# Designing a minibinder for TusC

The target is the sulfurtransferase complex subunit TusC from Pasteurellaceae.

Target sequence: MIKLAFIFRQAPHGSSISREGLDALLAATAFCNEDEIAVFFLEDGVFNLLNQQKPEIILQKDFISTFKLLDLYEIEQRYICRQSCEKYQLNSQDFIISCQKIDRTLLLQKLNQAEKILTF

Starting binder sequence: MRRFSRRYRKKRGVFHITAISDDDNPKIWTARIVFEGGADPDSPEVIAEYKEAIVEWLKAFLASD

Folding the sequences together gives this model.
């Protein structure tokens, strides 16, 4: 059962939108159990899962706010759109965490199960 | 279209957090956070207040209809 779903549709570069989404997602763990949260990556949002190189000094402040934190918070409902991966020729080996690669149709069906959805 | 908006007045400035629901699927909300202040938005003090505002907003949002 999904109380809150997070959709990431934008790449991490060029804006703070993905960081805002991750911060909101992590804040949601204070109010929801991990099995009540689902995370969806589609379109340009798939780039949030790529390995990013950051300066060590800056990364010390931002290091906690990476999508690797989904493993620490035990958020296992993580889905990535197969069509988006194919569009950008990305494979599971390119990603910093594991996500279930599913067809866009199944992704939309899972989103329909959520009570509320925040998109970034 | 539904709207869920709050302003959070903090020491360094004001955070406006607004979510607008999608017309086609009203369960989907697009959120936007705007900071108004003279302080550096990347400073530790603004970042701390920003995180407080997100928690306050999300709690209200999840409790809303």
């Amino acid at each position: 059962m999904i109380k809150l779903a997070f959709i990431f549709r934008q790449a991490p570069h060029g804006s703070s939108i993905s960081r805002e989404g991750l911060d909101a997602l992590l804040a949601a763990t204070a109010f929801c159990n991990e099995d009540e949260i689902a995370v969806f990556f589609l379109e340009d949002g798939v780039f949030n899962l790529l390995n990013q190189q950051k300066p060590e000094i800056i990364l010390q402040k931002d290091f906690i706010s990476t999508f690797k934190l989904l493993d620490l918070y035990e958020i296992e409902q993580r889905y990535i759109c197969r069509q988006s991966c194919e569009k950008y020729q990305l494979n599971s080996q390119d990603f910093i965490i594991s996500c279930q690669k599913i067809d866009r149709t199944l992704l939309l069906q899972k989103l329909n199960q959520a009570e509320k959805i925040l998109t970034f | 279209m539904r709207r869920f908006s709050r302003r959070y007045r903090k020491k360094r400035g004001v955070f406006h957090i607004t979510a607008i629901s999608d017309d086609d699927n009203p369960k989907i909300w697009t959120a936007r956070i705007v900071f108004e202040g003279g302080a550096d938005p990347d400073s530790p003090e603004v970042i701390a207040e920003y995180k407080e505002a997100i928690v306050e907003w999300l709690k209200a949002f999840l409790a809303s209809d």

Every structure and every effect on binding described here is a computational prediction, not a measurement.

## The face of the binder's helix

Q: What does K51H, in the binder's helix, do to the starting design?

A: Predicted binding is stronger. K51 has no consistent partner, whereas H51 rests against target A27. Binder R32 also gains contact with target I17 and a salt bridge to target E20, and binder L58 reaches target F31. A compact ring may suit the small, nonpolar alanine better than a flexible, charged chain does. This design becomes the incumbent, the best so far and the basis for further mutations.

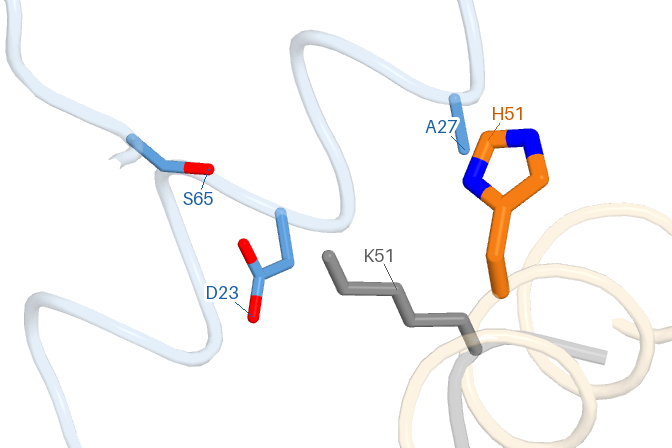
K51H near target D23 and A27, with the old side chain in gray, the new one in orange and target residues in blue. In every panel, a dashed line is a polar contact in that particular model; some don't hold up in repeat predictions, and the text doesn't count them.

Q: One helical turn along, what comes of V55L?

A: The modelled interaction is about as strong as before, so the incumbent stays. Leucine touches target A27 and F31 just as valine does, finding no new partner for its extra carbon. Some neighboring contacts lapse, including that of binder H51 with target A27.

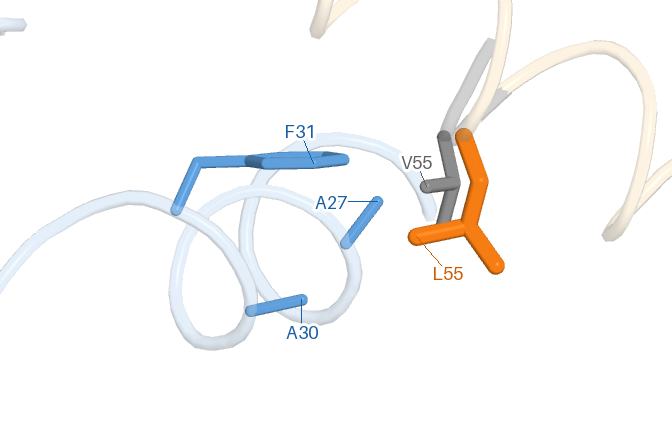
V55L beside target A27, A30 and F31.

Q: How does the helix respond to L58Y+K59L?

A: Predicted binding is far weaker, and both mutations are dropped. Y58 keeps leucine's contacts with target A24, A27, A28 and F31, adds target L4 and L118, and hydrogen-bonds to the A24 backbone. L59 touches target F31 as lysine does. Farther away, binder R32 loses target I17 and E20, and binder I33 loses its backbone hydrogen bond to E20. The bulky tyrosine may shift how the binder sits, though the two mutations' effects cannot be separated.

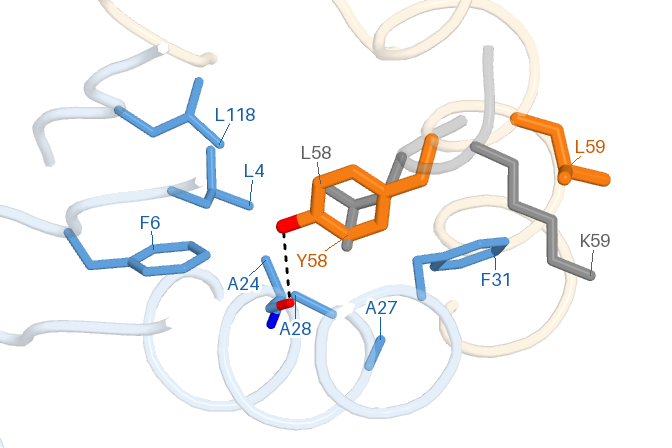
L58Y+K59L among target L4, A24, A27, A28, F31 and L118.

Q: What if position 59 changes alone, with K59M?

A: The modelled interaction gets weaker, so K59 stays. Both side chains lie against target F31, while binder H51 loses touch with target A27. The contacts do not clearly explain the decline, but a more hydrophobic residue beside an aromatic ring is no guarantee of a gain.

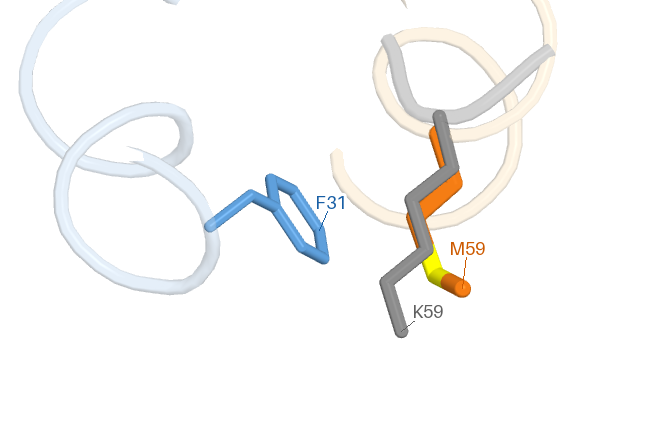
K59M next to target F31.

## The early helix and the binder's third strand

Q: What happens with M1G+I47R, at the binder's N-terminus and early in its helix?

A: Predicted binding is stronger, and the new incumbent carries both mutations along with K51H. Position 1 has no lasting target contact as either residue. I47 has none either, but R47 forms a salt bridge with target D23, despite lying near the like charge of target R19. Binder D42 also pairs with that R19. These charge pairs are a plausible explanation, although neither mutation is tested alone.

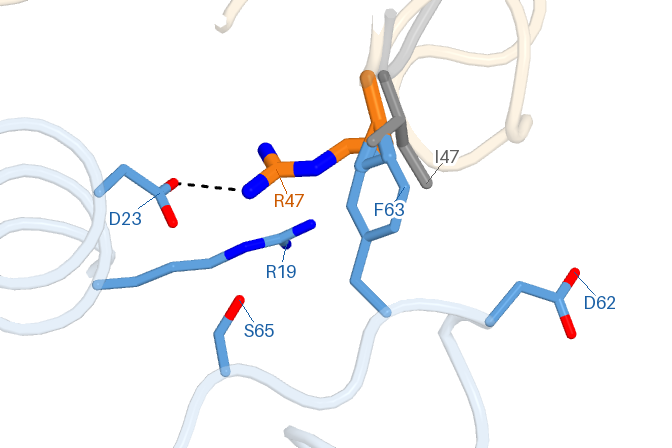
I47R near target R19 and D23.

Q: Does I28V, in the binder's third strand, make a difference?

A: Predicted binding is essentially unchanged, and the incumbent keeps I28. Both residues contact target I117 and T119. Valine retains the beta-branched shape that suits a strand, and the extra methyl group of isoleucine appears dispensable.

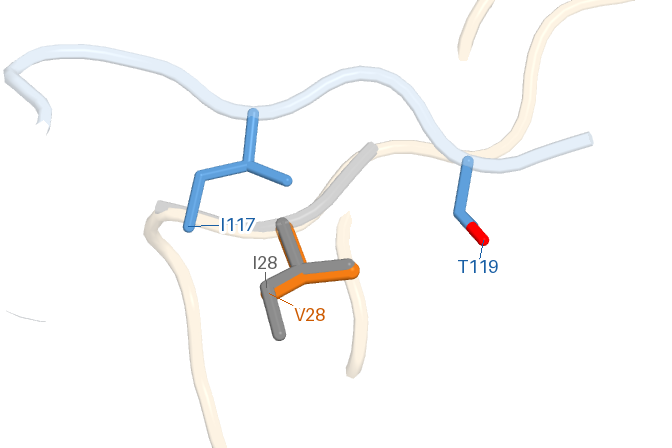
I28V alongside target I117 and T119.

Q: Farther along that strand, what is the effect of R32Q?

A: It weakens the modelled interaction, so R32 is retained. Arginine lies against target I17 and forms a salt bridge with target E20, while glutamine holds no stable contact. Binder I33 also loses its backbone hydrogen bond to E20. Shorter and uncharged, glutamine probably lacks both the reach and the attraction to engage this acidic site.

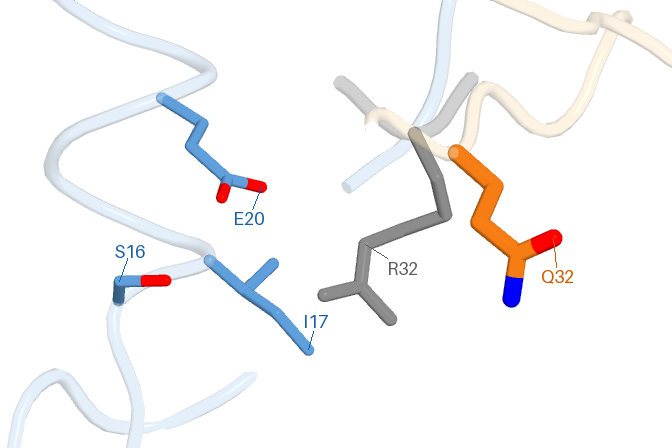
R32Q near target S16, I17 and E20.

## The C-terminal part of the helix

Q: How does I28V+F61N fare, pairing the strand mutation with one late in the helix?

A: Predicted binding is much weaker, and the design is set aside. F61 nestles against target K116 and L118, but N61 keeps only the backbone hydrogen bond to K116. Binder S64 loses its hydrogen bonds to that lysine, and V28 keeps target I117 but not T119. Since I28V alone is neutral, the likely cause is replacing the large nonpolar ring with a small amide.

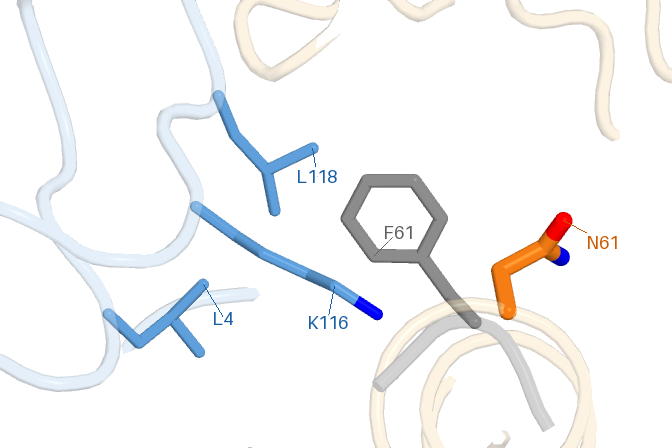
F61N near target L4, K116 and L118.

Q: What about a negative charge at the same position, F61E?

A: The modelled interaction gets far weaker, and F61 stays. E61 makes a salt bridge with target K116 but gives up the ring's packing against K116 and L118. The backbone hydrogen bonds from binder positions 61 and 64 to that lysine also disappear. Together with the asparagine design, this suggests that the site needs nonpolar bulk, for which a charge pair is a poor substitute.

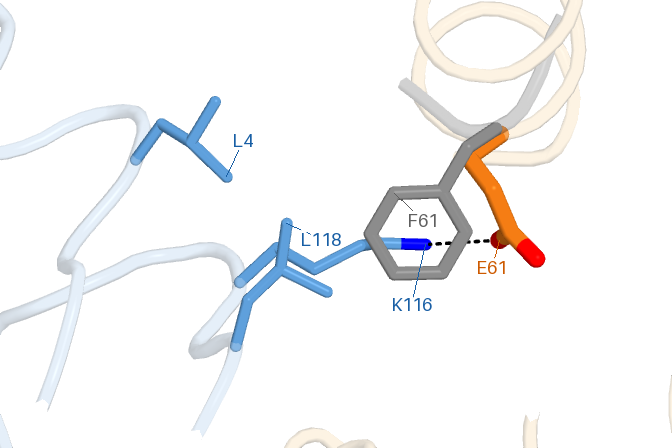
F61E near target L4, K116 and L118.

Q: What follows from V55Y+K59V, on successive turns of the helix?

A: Weaker predicted binding, so neither is kept. Y55 touches target A30 and F31 in place of A27 and F31, and V59 still meets F31. Binder H51 and I54 both lose contact with target A27. Tyrosine may be too large for this close approach, but losing K59 could also contribute, as K59M suggests.

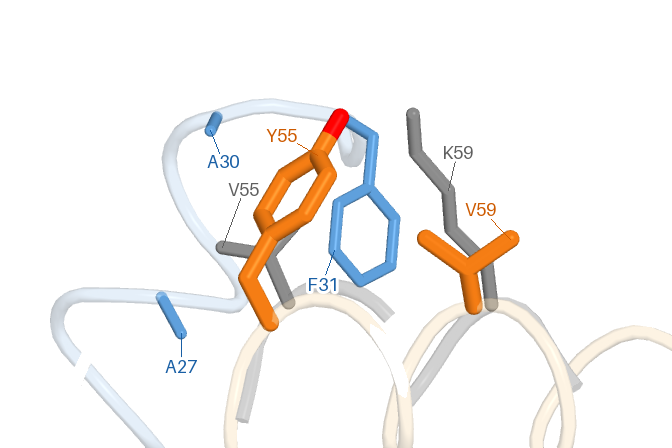
V55Y+K59V opposite target A27, A30 and F31.

Q: Near the end of the helix, what does L62H do?

A: Predicted binding is far weaker, and the incumbent keeps L62. Leucine contacts target L4 and F31, whereas histidine contacts target K3 and F31. Binder V55 also shifts from target F31 to A30. The polar ring is probably a poor match for the hydrophobic patch that leucine covers.

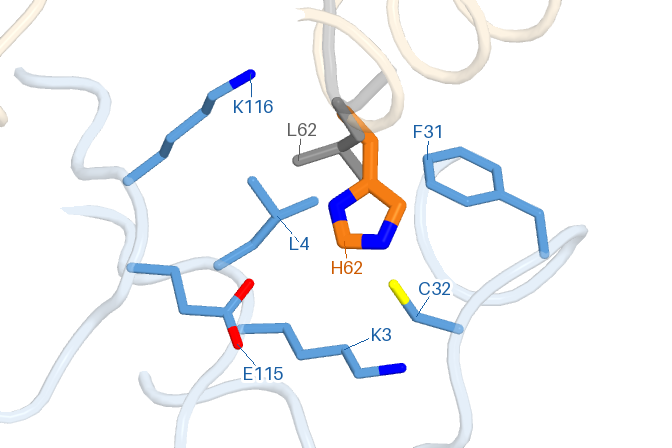
L62H among target K3, L4, F31 and K116.

## Along the target's helix, from I17 to F31

Q: Back up the binder's helix, what is the result of Y50K?

A: The modelled interaction gets stronger, and Y50K joins the incumbent. Tyrosine leans on target D23 and hydrogen-bonds to it, while lysine forms a salt bridge with it. Binder H51 also gains target L26. The salt bridges from binder R47 to target D23 and from binder D42 to target R19 are lost, so position 50 may simply be a better place from which to offer D23 a positive charge.

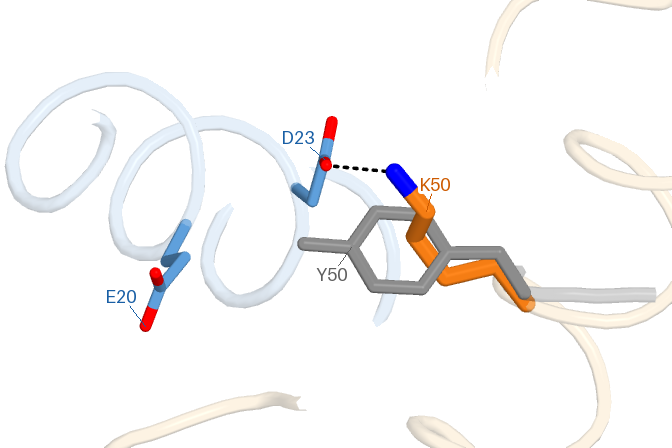
Y50K beside target E20 and D23.

Q: What happens when strand and helix change together in R32P+L58I?

A: Predicted binding is weaker, leaving the incumbent in place. Proline loses arginine's contacts with target I17 and E20, and it lacks the backbone NH that strands use for pairing. I58 keeps target A28 and F31 but trades A27 for A24. Binder K50 switches its salt bridge from target D23 to E20. The loss of arginine could account for the result, given R32Q, but isoleucine's share is unknown.

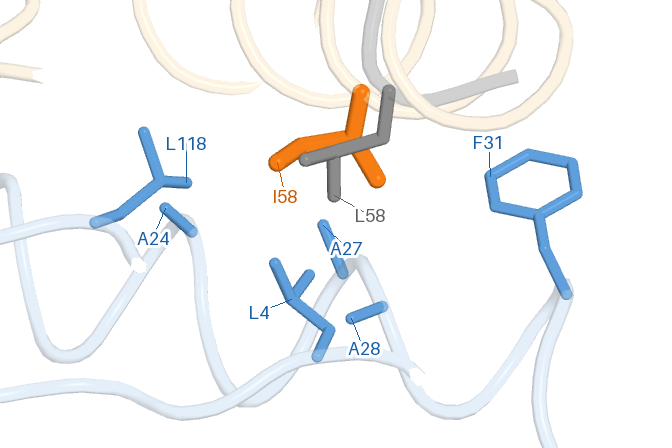
L58I among target A24, A27, A28 and F31.

Q: How does another strand and helix pair, T30E+H51F, compare?

A: The modelled interaction holds about level, and neither mutation is adopted. T30 only grazes target T119, whereas E30 settles against it, and binder A31 adds a backbone hydrogen bond to the same threonine. F51 contacts target A27 and A30 instead of L26 and A27. Either ring may serve at position 51, although opposing effects of the two mutations could be cancelling.

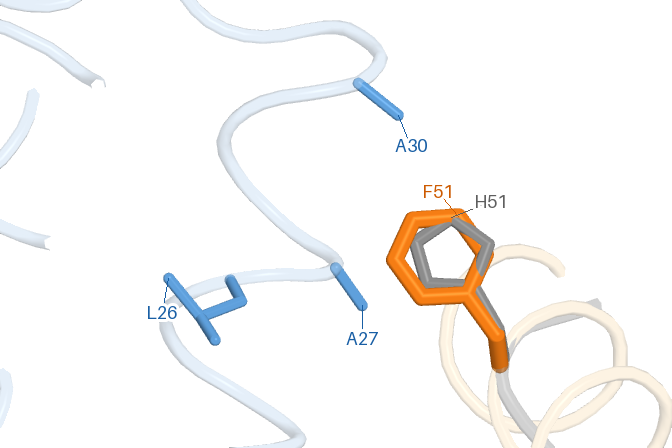
H51F near target L26, A27 and A30.

Q: What does I33Y do in the third strand?

A: It makes predicted binding weaker, so I33 remains. Both residues touch target E20, but the hydrogen bond changes: I33 bonds through its own backbone, while Y33 uses its side chain to reach the backbone of E20. Binder A31 loses contact with target F120, which suggests that the larger ring disturbs the seating of the strand.

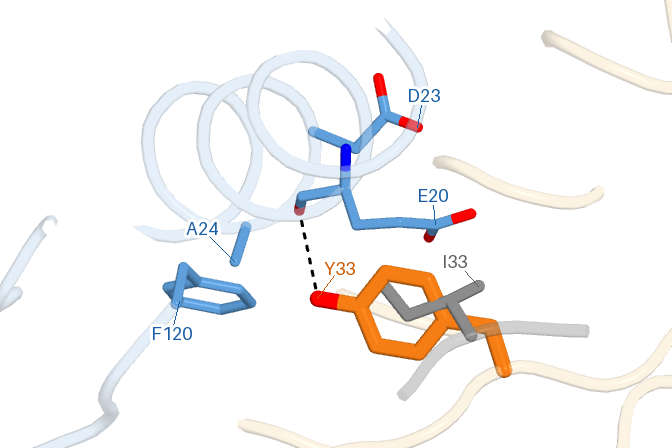
I33Y near target E20, D23, A24 and F120.

Q: What comes of R32E+L58K, which reverses a charge in the strand and adds one to the helix?

A: Predicted binding is far weaker, and the pair is discarded. The binder cannot be placed reliably on the target, so its new contacts are unknown. In the incumbent, R32 pairs with target E20 and L58 lies against target A27, A28 and F31. That arrangement would now put acid beside acid and a charge on a nonpolar surface, and either could be responsible.

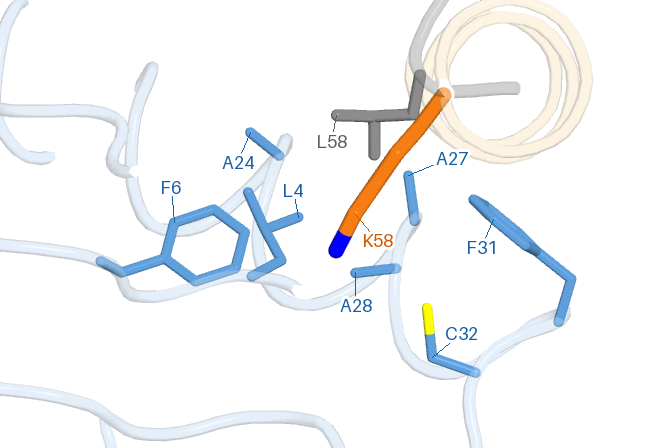
L58K laid onto the incumbent's pose, near target L4, A24, A27, A28 and F31.

Q: How does V55I+L58V fare, with both helix positions staying aliphatic?

A: The modelled interaction gets much weaker, and the incumbent stands. I55 keeps valine's contacts with target A27 and F31. V58 touches target A24 and A28 but loses A27 and F31. The salt bridges from binder R32 to target E20 and from binder K50 to target D23 also vanish. Valine may be too short at position 58, though I55 could share the blame.

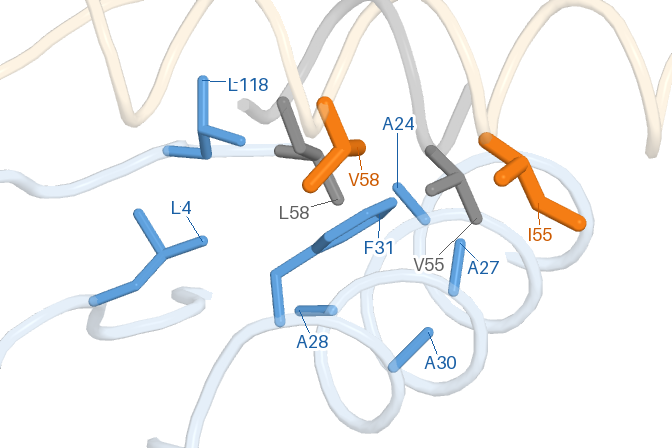
V55I+L58V among target A24, A27, A28 and F31.

## The whole interface

The best design overall is M1G+I47R+Y50K+K51H. Its predicted binding is far stronger than that of the starting design, and its interface is modelled with confidence.

Final binder sequence: GRRFSRRYRKKRGVFHITAISDDDNPKIWTARIVFEGGADPDSPEVRAEKHEAIVEWLKAFLASD

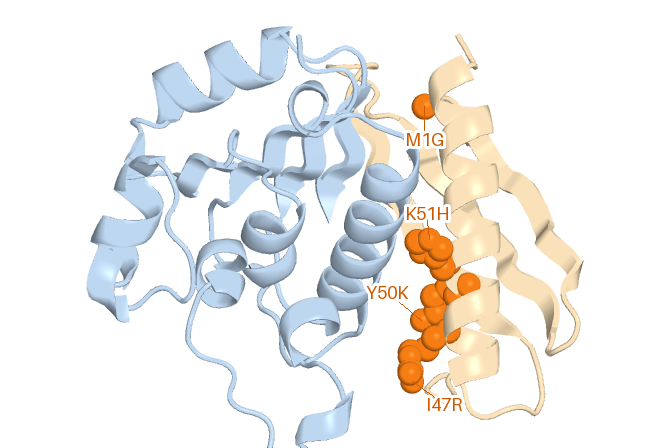
The final complex, with the target in pale blue, the binder in pale orange and the side chains that differ from the start as orange spheres.

The predictions favor a binder that pairs a strand with the target's strand and lays a helix against its helix. Binder K27 and W29 supply backbone hydrogen bonds along target I117 to T119, and either isoleucine or valine serves at position 28. The target's acidic residues favor positive partners, with binder R32 at target E20 and binder K50 at target D23. Binder R47 arrives in an improved design but holds no steady contact in the final one.

The nonpolar surface favors closely fitted side chains: a ring at binder position 51 over target A27, valine or leucine at 55, and leucine at 58, although 58 is only ever varied alongside another mutation. Binder F61 against target K116 and L118, and binder L62 against target L4 and F31, appear especially important. Lysine remains the preferred residue at binder position 59.

The predictions disfavor removing binder R32, placing polar residues at 61 or 62, and putting tyrosine at 33. Designs with tyrosine at 55 or any tested replacement at 58 also fare worse. In these models, a new contact is often not worth having if it unsettles the packing and charge pairs elsewhere.